# Shaping a nanobody against a bacterial RidA family protein

The target is a bacterial protein of the RidA/YER057c/UK114 superfamily. The site on it is a stretch of helices and adjoining loops where hydrophobic side chains lie among charged ones, and the binder is a nanobody, a single antibody domain.

Target sequence: MKNIAINSKKAPAASGGYSQATLIKDATKLLFISGQIPESADGYTPDGFEPQCRLVWANVIAQLEAAEMIVANLTKVTVFLSSREYADLNSAIRQEYLGESKPSLTVIITGIFDEKWLLEIEAVAAA

Starting nanobody: QVQLVESGGGLVQAGDSLRLSCAASGRTFSTIYMGWFRQALGKEREFVAVIIWSSGSTYYTDSVKGRFTISRDNAKNTVYLQMNSLKPEDTAVYYCARYEILITPDGGLGPVKLYWGQGTQVTVSS

Here is the predicted structure of the unmutated complex.
Amino acid sequence: MKNIAINSKKAPAASGGYSQATLIKDATKLLFISGQIPESADGYTPDGFEPQCRLVWANVIAQLEAAEMIVANLTKVTVFLSSREYADLNSAIRQEYLGESKPSLTVIITGIFDEKWLLEIEAVAAA
Amino acid sequence: QVQLVESGGGLVQAGDSLRLSCAASGRTFSTIYMGWFRQALGKEREFVAVIIWSSGSTYYTDSVKGRFTISRDNAKNTVYLQMNSLKPEDTAVYYCARYEILITPDGGLGPVKLYWGQGTQVTVSS
């Protein structure tokens, strides 16, 4: 499997921690990760954006592990934020979890199904 | 803080075997995975093999399946890569990596850390 970052000079450059497109060649597995919410297996949602964001990433990692994948297998990440005020912290935490990985990325400010949830993340992985 | 030290690299001929070791020292916390990446001259670092810490499951890049085996020895805090039937295209610097999540004093989820070793050279001549 090859994961190729594409960043055309005919369009705006990526600003860090992601790629403008991702070309996947010769993948034998695709994993579609449903929107993960800031809820533990026991149904607990922590207060505040940072604890919620870290929990959502832990839930993404849990789905990857169940499919025998790691964060480096992520090809597309979509982040739904409840407020613009979380944009900088979201970007910092995301880059921490991704390490050297630069998947394609979408971040949207939107209402989330439960008002207590400050973010939701869906993703795609390949191997 | 975790330190990773690789050993076992060298110059070998095609068809030979090598065994890489990665000893971890320092305090470890909640390990997500440990494994091996490699970087050939002029190329980006690529995934080779990992062991998922919670389940012990192993995952390999396609080009090494059936030839390489990752294993761990918890008593020695060490991970191994057994490399059989080596090919010239396996020539690279091999890096040990450890991906951990830190726990806050309150018992919550803290930062993640990706630790890298210094690398060990593997050269396979025809």

Residues are numbered sequentially along each chain, without an antibody numbering scheme. All structures and binding effects here are computed predictions that experiments would have to confirm.

At the start, the nanobody's CDR1 and CDR2 loops cover target I61, E65, I70 and N73. CDR3 runs across target R54, L55, V71, E96 and Y97, while framework residues meet target I70 and E100. Each round makes one or more replacements in the working design, the best nanobody so far.

## CDR3 and its neighbours on the helices

Round 1 combines I32K in CDR1 with P111E and V112F in CDR3, and comes out far behind in the prediction. Beforehand, I32 rests against target I61, P111 against target R54, and V112 against target E96 and Y97. The variant has no reliable placement on the target. New charges at nonpolar positions could be responsible, as could the bulk of phenylalanine.

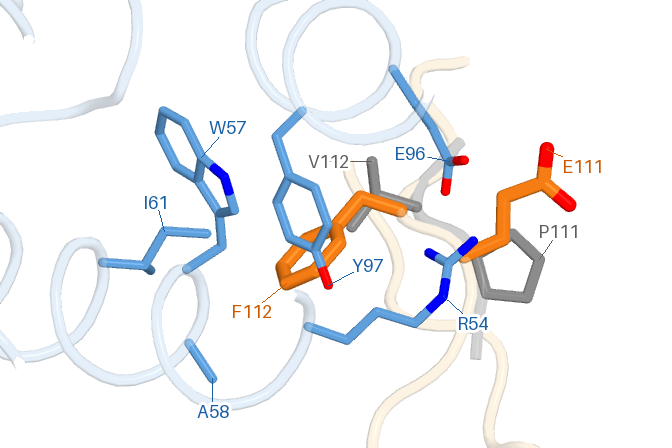
V112F and P111E are overlaid on the earlier pose near target R54, E96 and Y97, with old side chains gray, new ones orange and target residues blue. Dashes in these pictures mark polar contacts in a single prediction; the text follows the consensus of the predictions, so the two can differ.

Round 2, S54G in CDR2 with Y99K in CDR3, is predicted to impair binding severely. S54 hydrogen bonds to target E65, while Y99 touches target V71 and hydrogen bonds to the backbone of target Y97. The new contacts are uncertain, but glycine removes a hydroxyl and lysine puts a flexible, charged chain in place of a ring. Either may matter.

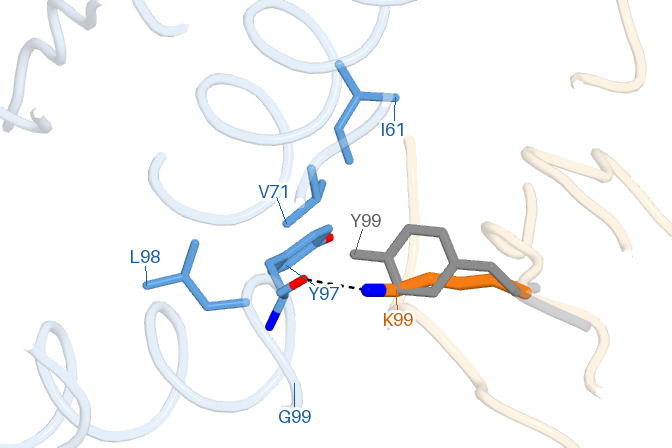
Y99K is shown with target I61, V71 and Y97.

Round 3 makes the single CDR3 replacement L109Y, which is expected to enhance affinity. Leucine lies against target R54 and L55, and tyrosine keeps those contacts while extending to target A58. The longer, flat side chain probably covers more of the helix face. Y109 joins the working design.

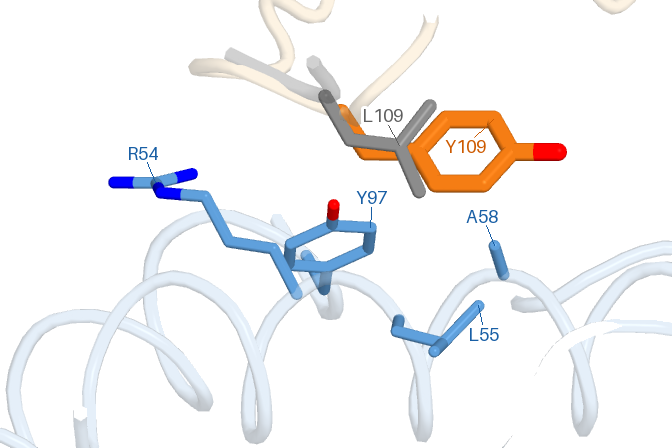
L109Y appears beside target R54, L55 and A58.

In round 4, Y33F in CDR1 and Y109H together are expected to hurt badly. Y33 sits against target I70, and Y109 spans the helix patch just described. Phenylalanine lacks tyrosine's hydroxyl, and histidine offers a smaller, more polar ring. With no dependable structure and both changes made at once, the cause stays open.

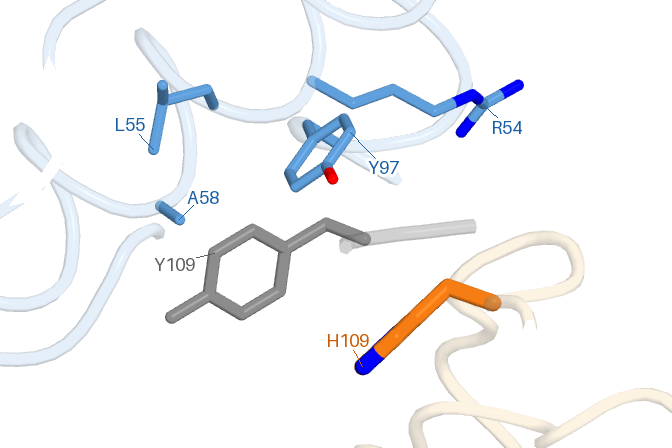
Y109H is laid onto the earlier pose by target R54, L55 and A58.

Round 5 joins Y33F to V50F in CDR2 and Y99R, and predicted binding falls steeply. Y33 and V50 both touch target I70, so a ring at position 50 might crowd that spot. Arginine would also bring a charge to where Y99 meets target V71. These are inferences, as the variant finds no clear docking position.

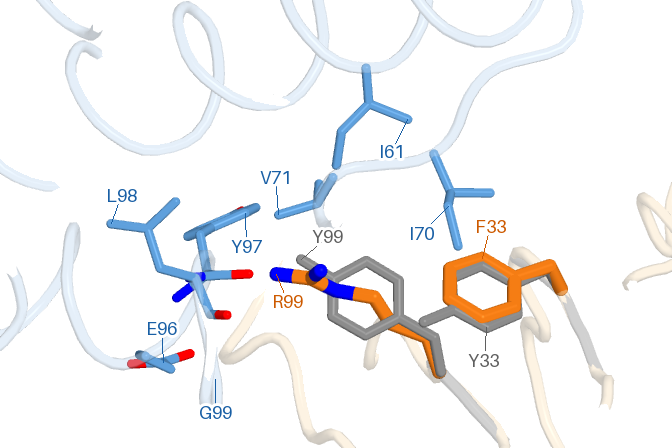
Y99R and Y33F are superimposed on the earlier pose near target I61, I70, V71 and Y97.

## From the target's I70 loop to its E96 region

Round 6 brings Y59N in CDR2 together with G110T and L114Q in CDR3, a set expected to reduce affinity sharply. Y59 lies along target E68, M69 and I70 and hydrogen bonds to target N73, whereas the shorter asparagine only bonds to the backbone of target E68. T110 loses the backbone hydrogen bond that glycine makes to target R54, and position 114 just grazes target G99 either way.

Elsewhere, the nanobody's I52 shifts from target E65 to E68, and its W116 leaves target E100. The damage plausibly reflects losses in several places.

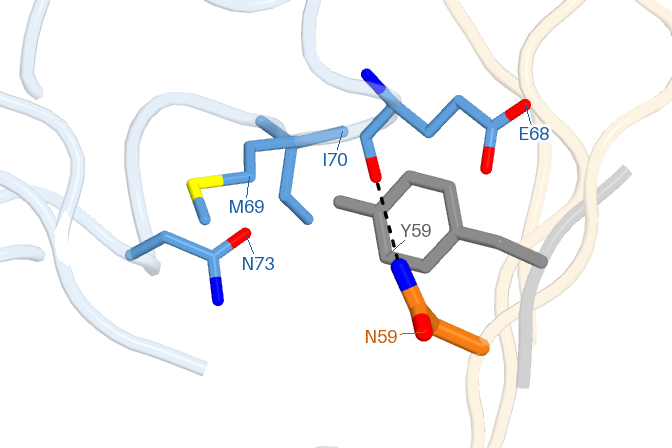
Y59N is drawn with target E68, M69, I70 and N73.

Round 7 tries V112T alone, and it lands far behind in the prediction. Valine nestles against target E96 and Y97, with its backbone hydrogen bonded to the former. Threonine has nearly the same shape but trades a methyl group for a hydroxyl. No trustworthy complex emerges, which suggests that this spot needs nonpolar character as well as a suitable size.

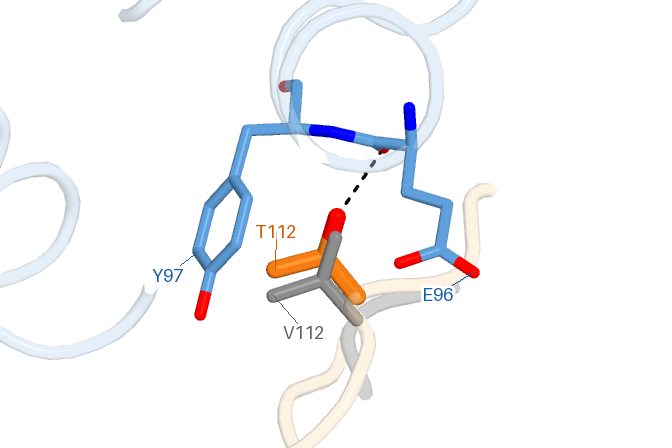
V112T is shown next to target E96 and Y97.

Round 8 pairs S54T with L114Y and is expected to hurt. In the working design S54 now only brushes target E65, as does its replacement. Y114 makes fuller contact with target G99 than leucine does, while I52 gains target E68 and Y99 gains target I61. These added contacts do not explain the setback, and the round 3 design stays.

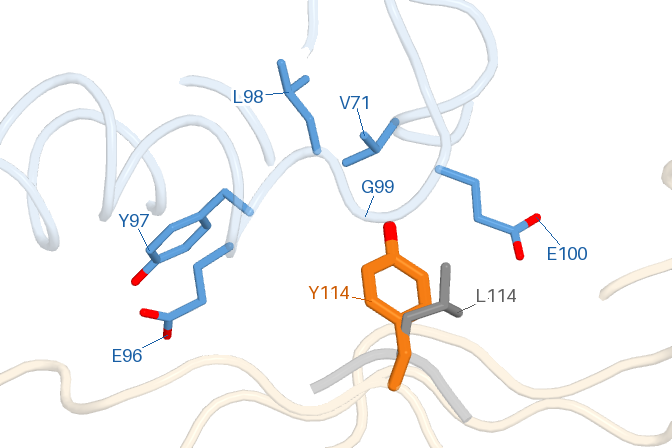
L114Y appears among target E96, Y97, G99 and E100.

With I52Y in CDR2 and Y99W, round 9 comes out ahead in the prediction. I52 leans on target E65, and tyrosine keeps that contact, reaches target I70 and hydrogen bonds to the backbone of target M69. W99 gives up the hydrogen bond to target Y97 but spreads across target I61, V71 and Y97.

The nanobody's S55 also gains a hydrogen bond to target E65, although framework residues R45 and W116 lose their hold on target E100. Broader aromatic coverage may outweigh that loss, but neither replacement can take the credit alone. Both are carried forward.

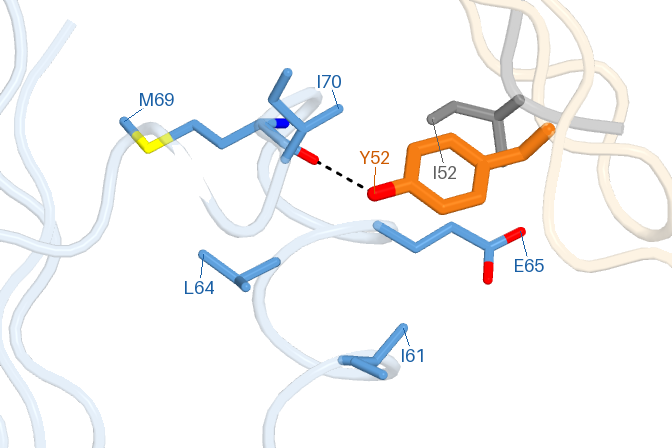
I52Y is pictured with target E65, M69 and I70.

Round 10 introduces Y59D, which is predicted to impair binding greatly. By now Y59 contacts target E68, M69, I70, N73 and A127, and still hydrogen bonds to target N73. The variant cannot be placed with confidence. Aspartate is probably too short to cover this surface, and its charge may be unwelcome near target E68.

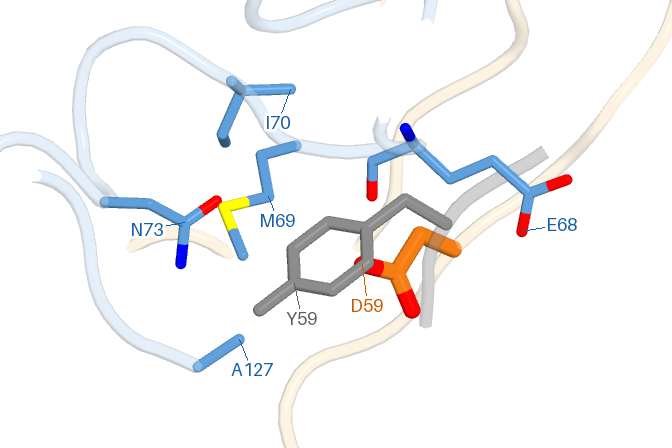
Y59D is shown with target E68, M69, I70, N73 and A127.

## Along the helix from target R54 to E65

In round 11, Y109L and P111G leave the design behind in the prediction. Leucine keeps target R54 and L55 but no longer reaches target A58, mirroring round 3. Position 111 only skims target R54 and E96 before and after, although glycine could loosen a loop that proline stiffens. Neither replacement is kept.

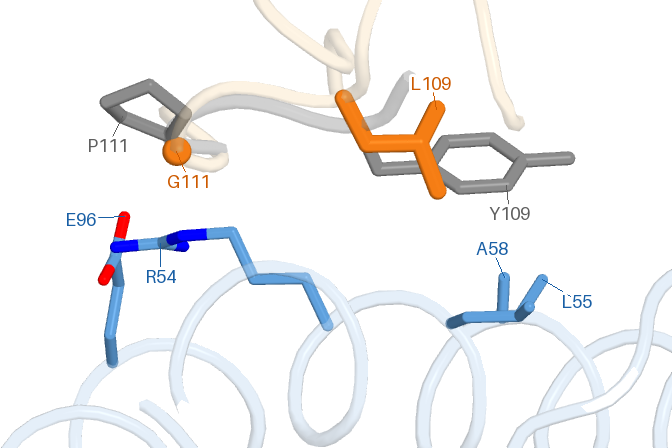
Y109L and P111G appear alongside target R54, L55, A58 and E96.

Round 12 combines V50I and S57L in CDR2 with W99F, and is predicted to improve binding. I50 maintains valine's contact with target I70. S57 hardly reaches target E65 and E68, whereas leucine settles against target E65, perhaps using the nonpolar stem of that glutamate.

F99 retains only glancing contact with target I61 and Y97, and the nanobody's D62 loses a hydrogen bond to the backbone of target M1. Better CDR2 packing might compensate, though the contacts do not settle which change helps. All three enter the working design.

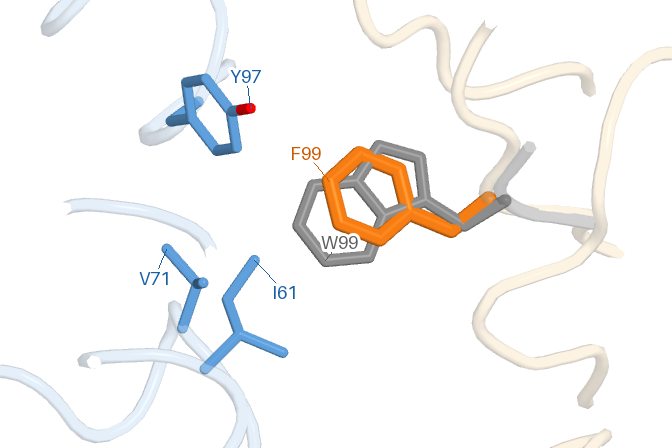
W99F is drawn beside target I61, V71 and Y97.

Round 13 makes L57D and Y109V, which are expected to reduce affinity by a wide margin. L57 lies on target E65, where aspartate would set like charges side by side. Valine is probably too short to match tyrosine's reach over target R54, L55 and A58. No convincing complex is available to check either idea.

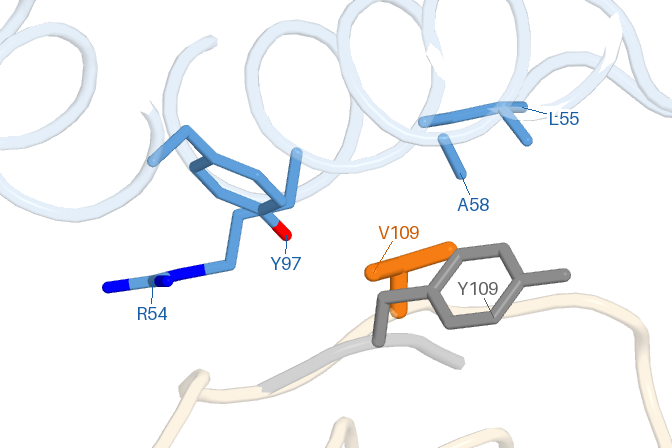
Y109V is pictured near target R54, L55 and A58.

## The CDR3 segment between target R54 and E96

Round 14 tries I32N, G110I and V112E, and falls far behind in the prediction. I32 now only grazes target I61, but the backbones of G110 and V112 hydrogen bond to target R54 and E96, respectively. Isoleucine could distort the loop, and glutamate could be repelled by target E96. The resulting arrangement is unresolved.

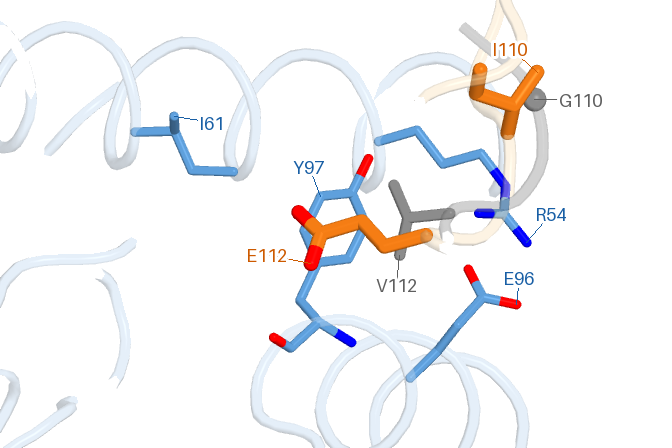
V112E and G110I are overlaid on the earlier pose with target R54, I61, E96 and Y97.

T58D in CDR2 and G110A make up round 15, and they are expected to hurt considerably. T58 sits just within reach of target E68, so aspartate may introduce repulsion. G110 may need a backbone shape that alanine disfavors in order to bond to target R54. The variant has no settled pose, and the effects cannot be separated.

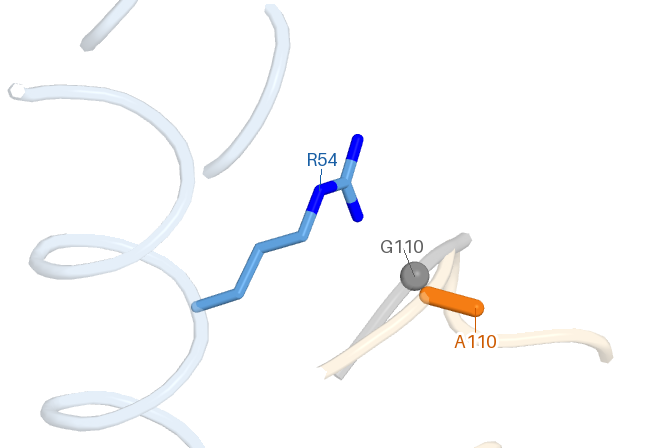
G110A is shown with target R54.

Round 16 groups Y33K, G110A and P111M, with a large predicted loss of affinity. Lysine would put a charge where Y33 meets the hydrophobic target I70. The other replacements remove the glycine and proline that contact target R54 and may shape the loop there. Again, no new contacts can be read reliably.

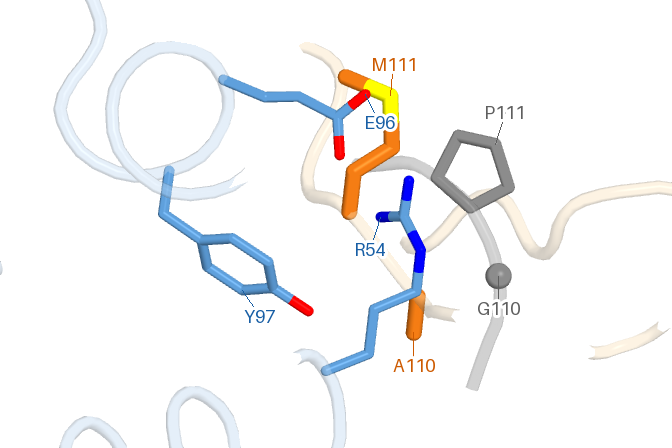
G110A and P111M are laid onto the earlier pose near target R54, E96 and Y97.

In round 17, I32L and V112H are predicted to impair binding heavily. The first is a conservative change at a marginal contact with target I61. The second puts a larger, polar ring where valine fits against target E96 and Y97. The structure is uncertain, but round 7 makes position 112 the likelier cause.

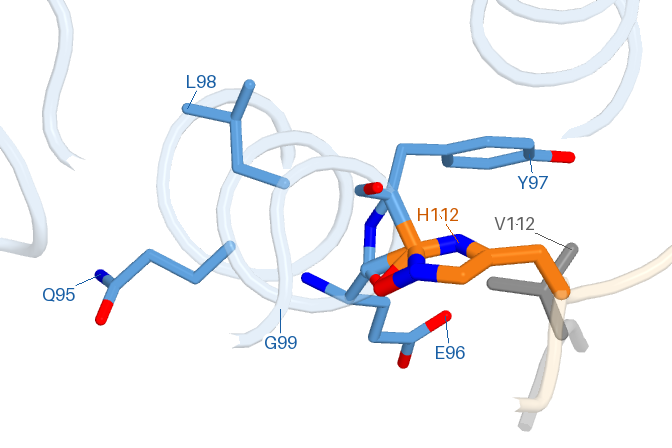
V112H appears with target Q95, E96 and Y97.

Round 18 changes only P111F and comes out far behind in the prediction. Proline rests against target R54, and the variant yields no credible binding geometry. Phenylalanine may be too bulky here, or the loop may depend on proline's constrained backbone.

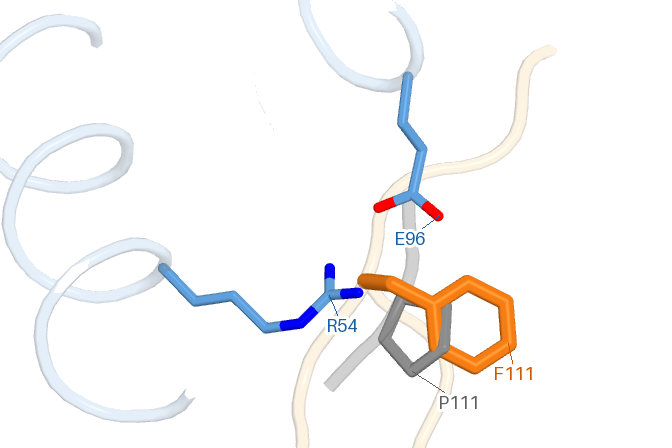
P111F is superimposed on the earlier pose beside target R54 and E96.

## The whole interface

The best design overall is the one from round 12, which comes out far ahead of the start in the prediction and has a confidently modelled interface. It carries V50I, I52Y, S57L, Y99F and L109Y.

Final nanobody: QVQLVESGGGLVQAGDSLRLSCAASGRTFSTIYMGWFRQALGKEREFVAIIYWSSGLTYYTDSVKGRFTISRDNAKNTVYLQMNSLKPEDTAVYYCARFEILITPDGGYGPVKLYWGQGTQVTVSS

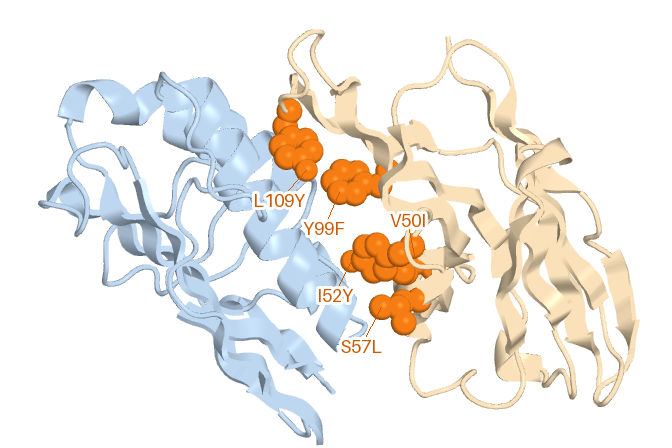
The final complex shows the target in pale blue and the nanobody in pale orange, with side chains that differ from the start as orange spheres.

The predictions favor a hydrophobic and aromatic cluster around target I70, supplied by the nanobody's Y33, F47, I50, Y52 and Y59. Tyrosine suits positions 52 and 59, where it combines packing with hydrogen bonds to the target's M69 backbone and to target N73, respectively. Nearby, Y52 and L57 lie against target E65 while S55 hydrogen bonds to it. Framework R45 pairs with target E100 in the final model, though round 9 suggests that this salt bridge is dispensable.

In CDR3, the predictions favor tyrosine at 109 to span target R54, L55 and A58, followed by glycine, proline and a small nonpolar valine, with backbone hydrogen bonds to target R54 and E96. Single replacements support Y109, P111 and V112, while the case for G110 rests on combined changes. Position 99 accommodates different aromatic rings.

The changes to avoid, on these predictions, are aspartate at 59, a bulky ring at 111 and added polarity at 112. Charges at 33, 57 and 99 also look unfavorable, though they appear only alongside other replacements. Despite its many charged residues, this site is modelled to prefer aromatic and nonpolar side chains, held in place by well-positioned hydrogen bonds.